Engineer: This site on a YbjN domain-containing protein from Actinomycetes mixes acidic and basic side chains with hydrophobic ones across strands and loops. How does a binder cover the greasy parts while satisfying the polar groups beside them?

The target is: MAAETPTPNLGVQPPQPGPPPGSVVPDQDLVQQILDQAELKYVVDDEGDLAAPWEQFRTYFMFRGEGDELVFAVRTFYDRPHTMEEKPRLLESIDDWNRRTLWPKVYSHTHDDGTVRLIGEAQMLIGTGVTLEHFTCSTISWVRAAIEFDKWLAELLGLA

The starting minibinder is: SRKKLTEAEARKVFGEALEDIEAGRYDLRNMRRFIRLLLEKNPEIPVVREQSAILLEMLRARQ

Predicted complex (target, then binder):
Amino acid sequence: MAAETPTPNLGVQPPQPGPPPGSVVPDQDLVQQILDQAELKYVVDDEGDLAAPWEQFRTYFMFRGEGDELVFAVRTFYDRPHTMEEKPRLLESIDDWNRRTLWPKVYSHTHDDGTVRLIGEAQMLIGTGVTLEHFTCSTISWVRAAIEFDKWLAELLGLA
Amino acid sequence: SRKKLTEAEARKVFGEALEDIEAGRYDLRNMRRFIRLLLEKNPEIPVVREQSAILLEMLRARQ
Repeated sequence: MAAETPTPNLGVQPPQPGPPPGSVVPDQDLVQQILDQAELKYVVDDEGDLAAPWEQFRTYFMFRGEGDELVFAVRTFYDRPHTMEEKPRLLESIDDWNRRTLWPKVYSHTHDDGTVRLIGEAQMLIGTGVTLEHFTCSTISWVRAAIEFDKWLAELLGLA
Repeated sequence: SRKKLTEAEARKVFGEALEDIEAGRYDLRNMRRFIRLLLEKNPEIPVVREQSAILLEMLRARQ
């Protein structure tokens, strides 16, 4: 029993040795390489944020937090405007999407002028390291999912 | 604020986009929006205006 009672860890962790072998902590340069390989064009905006643009939406690739809690987020802003009168039916539709699909999670934002637009996102903890393959596949899958939501929404609204 | 393109940088970016279009290495809605954003952000650069018009017409013709 005495061997089973280590010194209590009172929220103090030993220094982490860095990511495991064969893993990385992704950054914006890695995302650019992935987008190049996916044959997608991208821009860096005035605030230094990386985005891939489409005619109906724009997808941002964001890094939030620090250390082991660093989060990679792929957030898409859908350009289609909706009215407040449309909002209840729109919310019902995106609830159906969220119930049936893994990505993106979709929610609304109502702007000060009363215009409603949709936001989709997916997130991953990356601070302790991920394999290059896992990060690449996840990023590409999330970009494809963002495209699929726009297609689904356009069909639902009779626009496509 | 983000650095504006120089004329040399614009020629390089549009040259790469041209190659991608000719090789079929693009997503149409992504490439069209990208070209329009370059024009929107750099309207004062003549090569941006000229090359944007050319590439957008090439994309229209390939639809």

Analyst: We can compare variants, each made by changing one binder residue in the best design so far. None has been made or tested, so all structures and binding outcomes here are computed.

Engineer: Would I regret ordering Asn30→Ile, in helix 2?

Analyst: Probably; predicted binding gets far worse. Asn30 rests against the target's Leu40, Lys41 and Trp54 and hydrogen-bonds to the backbone of Lys41 and Pro53. Isoleucine's side chain cannot make those bonds, which may explain why the variant has no reliable bound pose.

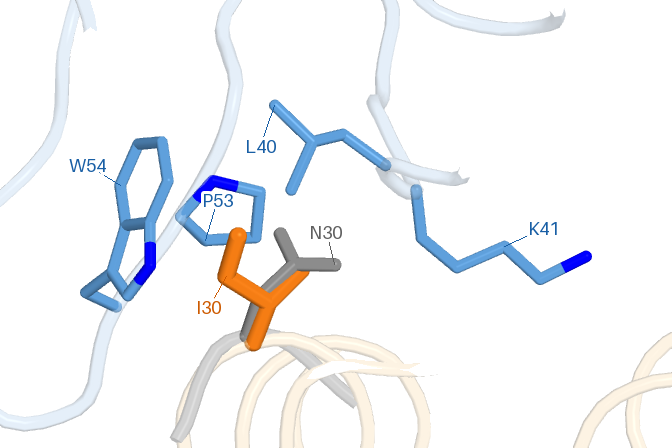
Asn30→Ile is overlaid on the earlier pose, with the old side chain gray, the new one orange, and target Leu40, Lys41, Pro53 and Trp54 blue. Each close-up shows one of several predicted models, with close polar atoms joined by dashes; only those that persist from model to model count as bonds in the text.

Engineer: Would Glu16→Leu, in helix 1, be preferred over the starting design?

Analyst: No, the start is predicted to bind far better. Glu16 only grazes target Lys41, yet with leucine the binder cannot be placed confidently. Losing a negative charge near that lysine might matter, but so slight a contact does not explain the drop.

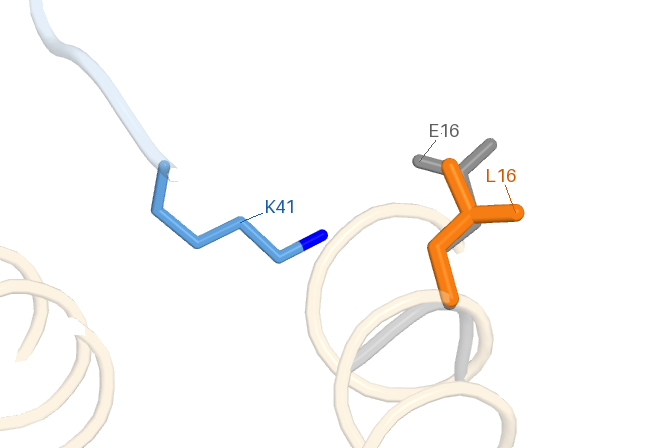
Glu16→Leu is overlaid on the earlier pose beside target Lys41.

Engineer: Does Phe34→Gln, in helix 2, make this a weaker binder?

Analyst: Yes, far weaker in the prediction. Phe34 lies against target Lys41 and Val43, whereas the glutamine variant finds no convincing pose. A flexible, polar amide is probably a poor substitute for the ring's broad hydrophobic face.

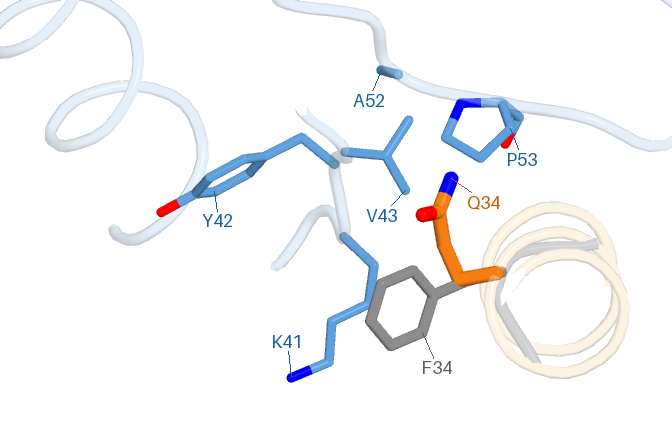
Phe34→Gln is overlaid on the earlier pose near target Lys41, Tyr42, Val43 and Pro53.

Engineer: Is Arg25→His, in the loop before helix 2, a change I'd regret?

Analyst: Not really; expected binding is about the same. Arginine touches target Glu39, and histidine keeps that contact while adding a hydrogen bond to it. The extra bond brings no clear benefit, so Arg25 stays.

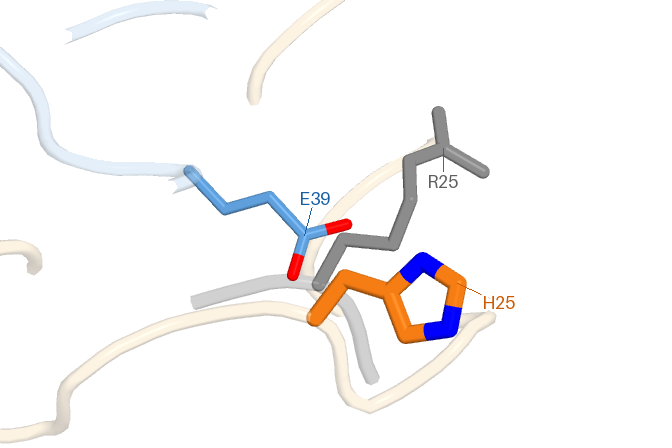
Arg25→His is shown with target Glu39.

Engineer: Would Arg36→His, in helix 2, be the better choice for engaging the target?

Analyst: No, neither version is predicted to bind better. Arg36 forms a salt bridge with target Glu55, while histidine makes no lasting contact. The bridge seems dispensable, perhaps because binder Arg32 also pairs with that glutamate. Arg36 is retained.

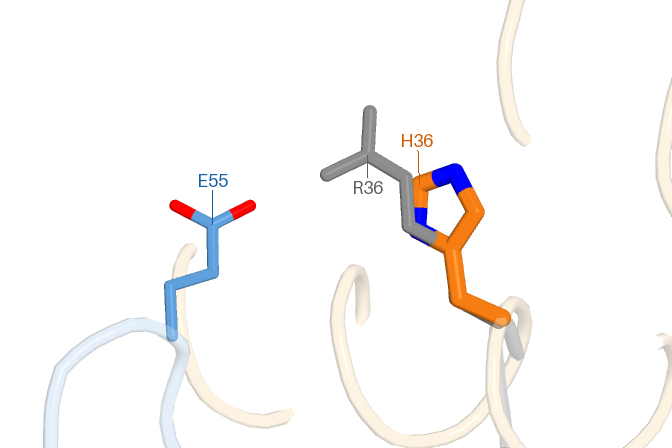
Arg36→His is shown with target Glu55.

Engineer: Does Asn30→Tyr weaken the binder?

Analyst: Yes, modelled binding is much weaker, with no dependable pose. Tyrosine can form hydrogen bonds, but its hydroxyl sits at the far end of a large ring. It probably cannot fit where the short amide reaches the backbone of target Lys41 and Pro53.

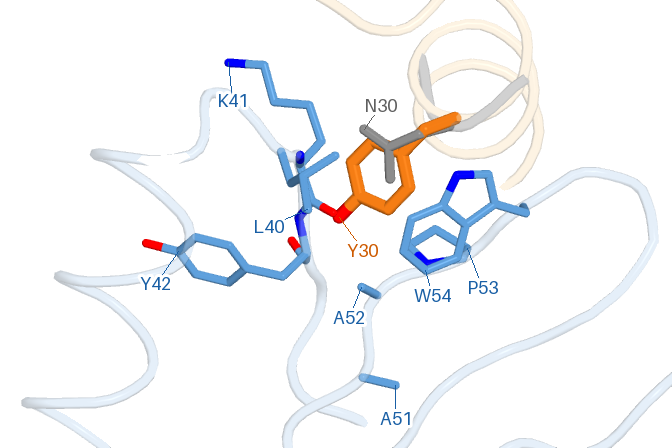
Asn30→Tyr is overlaid on the earlier pose among target Leu40, Lys41, Pro53 and Trp54.

Engineer: Would I be sorry to order Arg29→Ser, early in helix 2?

Analyst: No, it improves predicted binding and is carried forward. Arg29 touches target Glu55, hydrogen-bonds to Gln56 and pairs with Asp150, but also sits near the target's positive Arg80. Serine instead meets target Trp54 and hydrogen-bonds to the Glu55 backbone, while binder Arg25 gains a salt bridge to target Glu39. Removing an awkwardly placed arginine may outweigh the contacts lost.

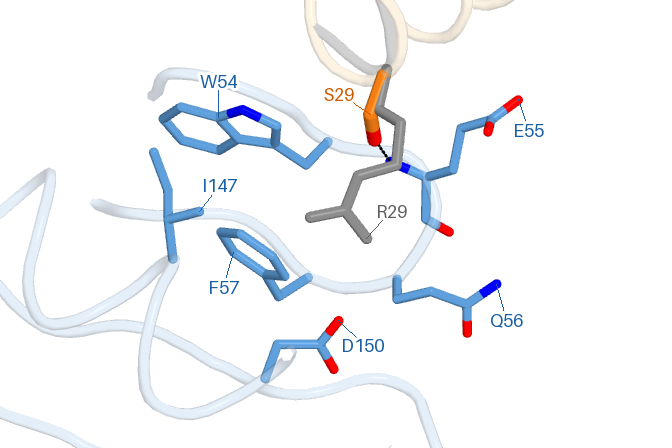
Arg29→Ser is shown with target Trp54, Glu55, Gln56 and Asp150.

Engineer: Would Phe34→Leu be preferred over that Ser29 design?

Analyst: No, keeping phenylalanine is predicted to give far better binding. The ring here spans target Lys41, Tyr42 and Val43, while leucine reaches only Lys41. Hydrophobicity alone appears insufficient without the ring's reach and flat shape.

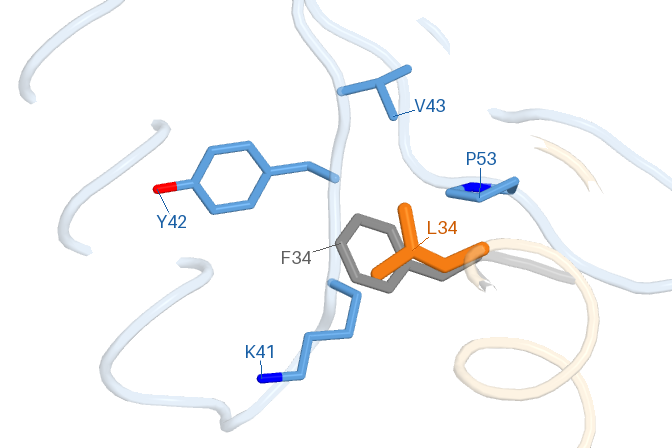
Phe34→Leu is shown with target Lys41, Tyr42, Val43 and Pro53.

Engineer: Does Arg33→Ala, in helix 2, loosen the binder's hold?

Analyst: No, computed binding is stronger, making this the best design so far. Alanine touches the same target residues as arginine: Pro53, Trp54 and Glu55. Binder Leu37 gains contact with target Val43, although Arg25 loses its salt bridge and Ser29 its contact with target Trp54. A small, helix-favoring residue may let the helix settle more comfortably.

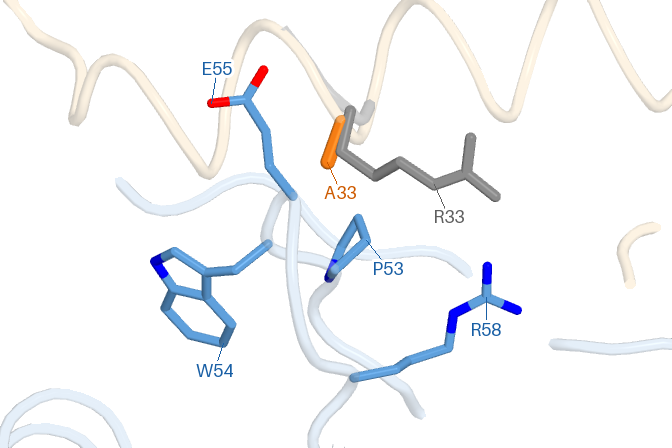
Arg33→Ala is shown with target Pro53, Trp54, Glu55 and Arg58.

Engineer: Would I regret Lys3→Ile, in the N-terminal loop?

Analyst: No, predicted binding improves, and the change is kept. Lys3 makes a backbone hydrogen bond to target Asp46. Isoleucine instead lies along target Val43, Val44 and Asp45, pairing backbone to backbone with Val44, and binder Ser1 gains similar bonds to target Tyr42 and Val44. A hydrophobic side chain seems to help align the tail with the strand's edge.

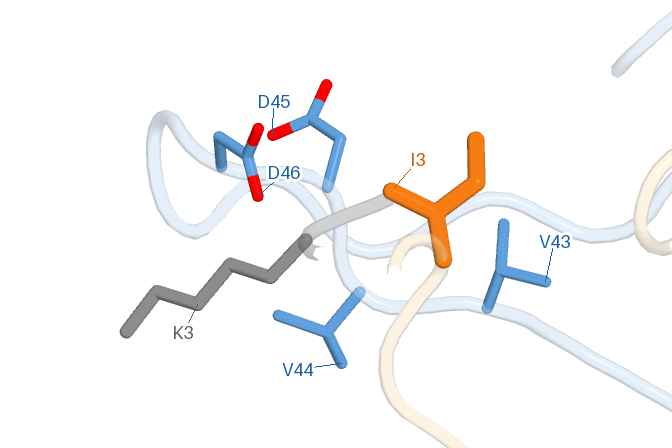
Lys3→Ile is shown with target Val43, Val44, Asp45 and Asp46, with the old binder overlaid on the new pose.

Engineer: Would Ser29→Lys be favored over the best design so far?

Analyst: No, the predictions are about level, so Ser29 stays. Lysine trades the hydrogen bond to target Glu55's backbone for packing against that residue, while binder Arg32 loses its own packing there. Since lysine is tolerated, length or positive charge alone probably does not explain arginine's earlier disadvantage.

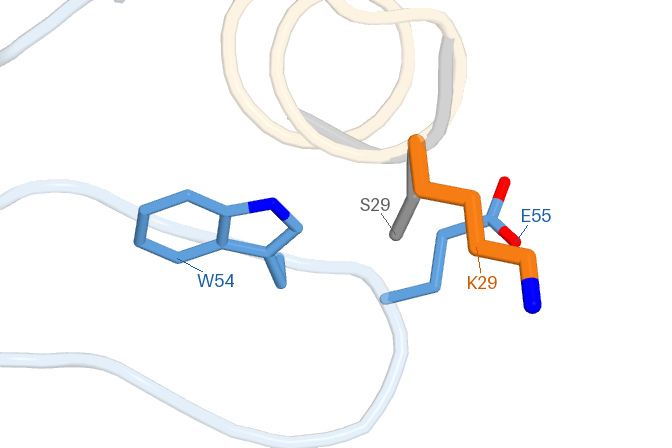
Ser29→Lys is shown with target Trp54 and Glu55.

Engineer: Does Asn30→Leu make for a weaker binder?

Analyst: Yes, it is predicted to be far weaker, and its placement is uncertain. Leucine is close to asparagine in size and shape, so this step suggests that what matters is the amide's bonding to the backbone of target Lys41 and Pro53.

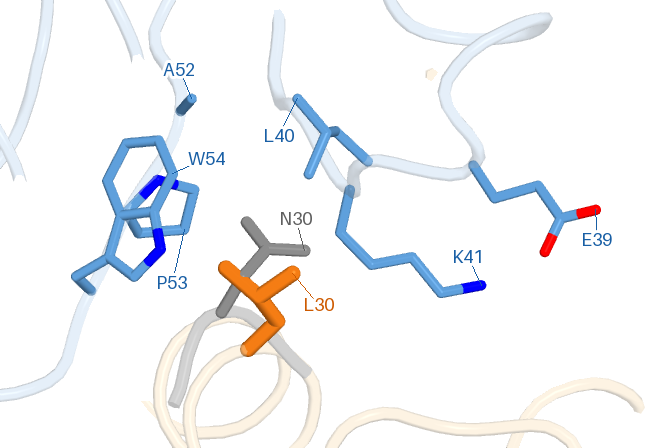
Asn30→Leu is shown with target Leu40, Lys41, Pro53 and Trp54.

Engineer: Is Asn30→Val an order I'd regret?

Analyst: Probably; expected binding falls sharply, and no trustworthy pose emerges. Valine is compact, but it branches close to the backbone and offers no side-chain hydrogen bonds. It likely leaves the target backbone groups that asparagine satisfies without a partner.

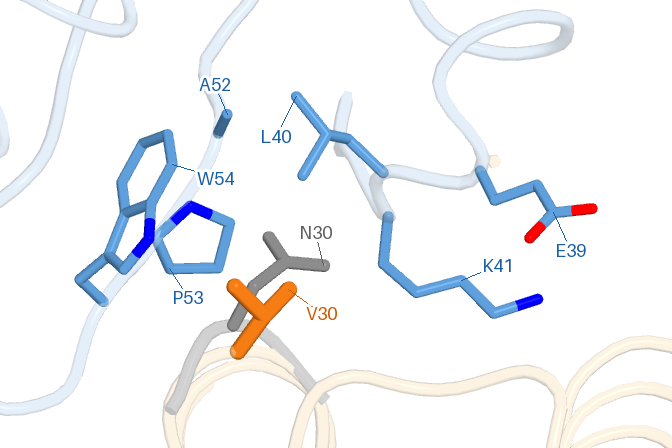
Asn30→Val is shown with target Leu40, Lys41, Pro53 and Trp54.

Engineer: Would Ile3→Met be preferred for engaging the target?

Analyst: No, neither has a predicted advantage, and Ile3 stays. Methionine gives up packing against target Val44 but keeps the backbone bond to it, along with contacts to Val43 and Asp45. An unbranched hydrophobic side chain apparently supports the pairing too.

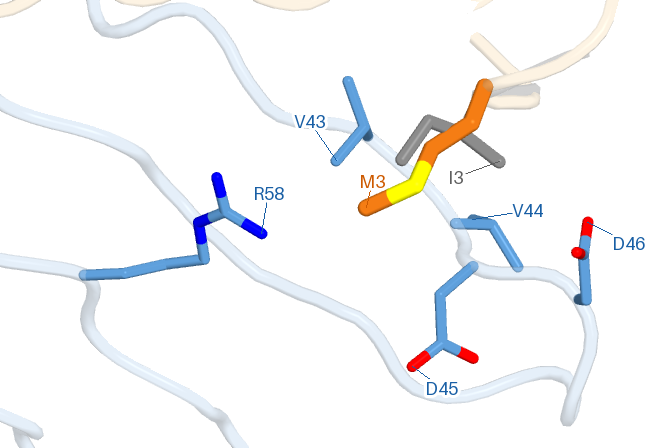
Ile3→Met is shown with target Val43, Val44, Asp45 and Asp46.

Engineer: Does Phe34→Tyr weaken binding?

Analyst: No, modelled binding is essentially unchanged. Tyrosine covers target Lys41, Tyr42 and Val43 as phenylalanine does, supporting the idea that the aromatic ring is what counts. The hydroxyl adds no evident benefit, so Phe34 remains.

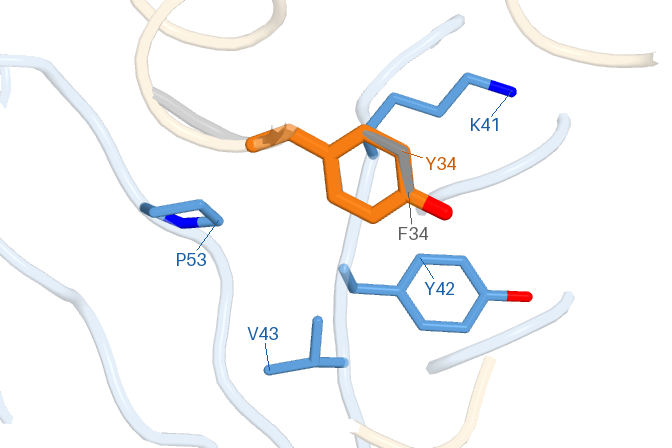
Phe34→Tyr is shown with target Lys41, Tyr42, Val43 and Pro53.

Engineer: Would I regret choosing Ile3→Arg?

Analyst: Probably; predicted binding is far worse. The packing along target Val43, Val44 and Asp45 disappears, as does the backbone pairing by binder residues 1 and 3. Arg3 and its neighbor Arg2 instead make backbone hydrogen bonds to target Asp46, which Arg2 also leans against. This resembles the lysine arrangement, suggesting that a positive side chain fails to hold the tail on the strand despite the nearby acids.

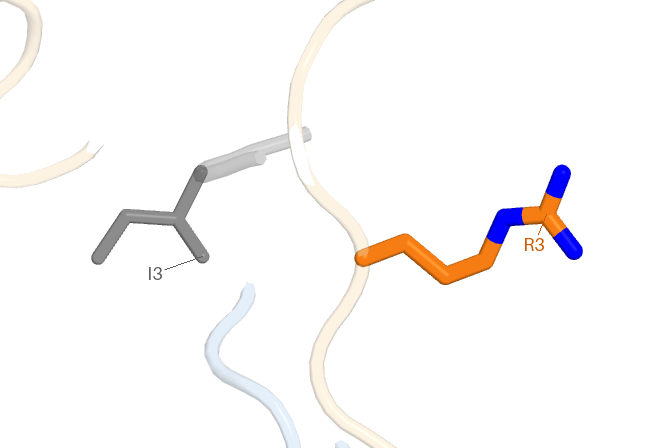
Ile3→Arg is shown with the old binder overlaid on the new pose.

Engineer: Would Ile3→Val be preferred over the best design so far?

Analyst: No, they are expected to bind about equally, so Ile3 is retained. Like methionine, valine loses the packing against target Val44 while preserving the backbone bond to it and the contacts with Val43 and Asp45. Even a small hydrophobic group seems sufficient.

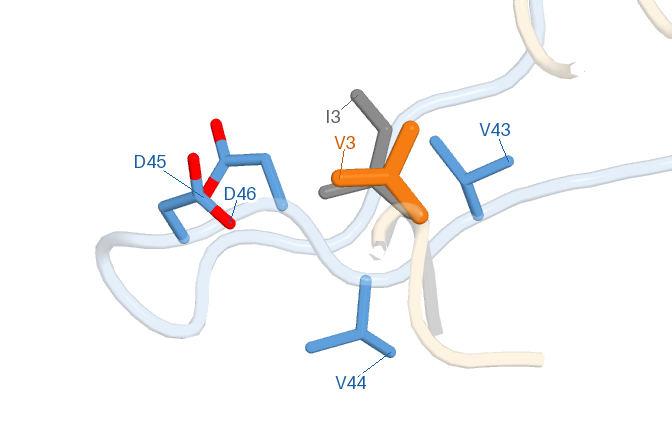
Ile3→Val is shown with target Val43, Val44, Asp45 and Asp46.

Engineer: Which design comes out best overall?

Analyst: The one carrying Lys3→Ile/Arg29→Ser/Arg33→Ala. It is predicted to bind far better than the start, and its interface is modelled with confidence.

Its sequence is: SRIKLTEAEARKVFGEALEDIEAGRYDLSNMRAFIRLLLEKNPEIPVVREQSAILLEMLRARQ

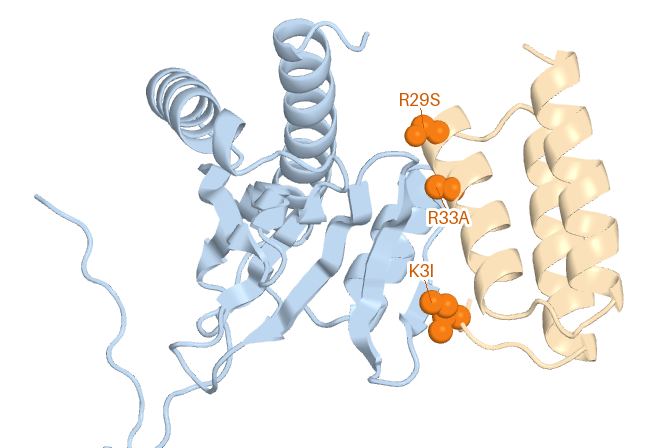
The whole final complex shows the target in pale blue and the binder in pale orange, with side chains that differ from the start as orange spheres.

Engineer: What does this target want from a binder?

Analyst: The predictions favor a helix anchored by Asn30, whose amide bonds to the backbone of target Lys41 and Pro53, and by phenylalanine or tyrosine at binder position 34, covering target Lys41, Tyr42 and Val43. At binder position 3 they favor isoleucine, methionine or valine, with the tail paired along the target strand at Val44. Alanine is preferred to arginine at binder position 33, and serine to arginine at 29, where lysine also serves.

They disfavor hydrophobic or aromatic replacements for Asn30, leucine or glutamine at 34, a positive side chain at 3, and leucine in place of Glu16, although that last effect is unexplained. Binder positions 25 and 36 tolerate histidine. Binder Asp20 and Arg32 keep salt bridges to target Lys41 and Glu55, respectively, but no step tests their worth. Overall, the predictions favor backbone hydrogen bonds supported by well-fitted hydrophobic contacts over simply matching the target's acids with positive charges.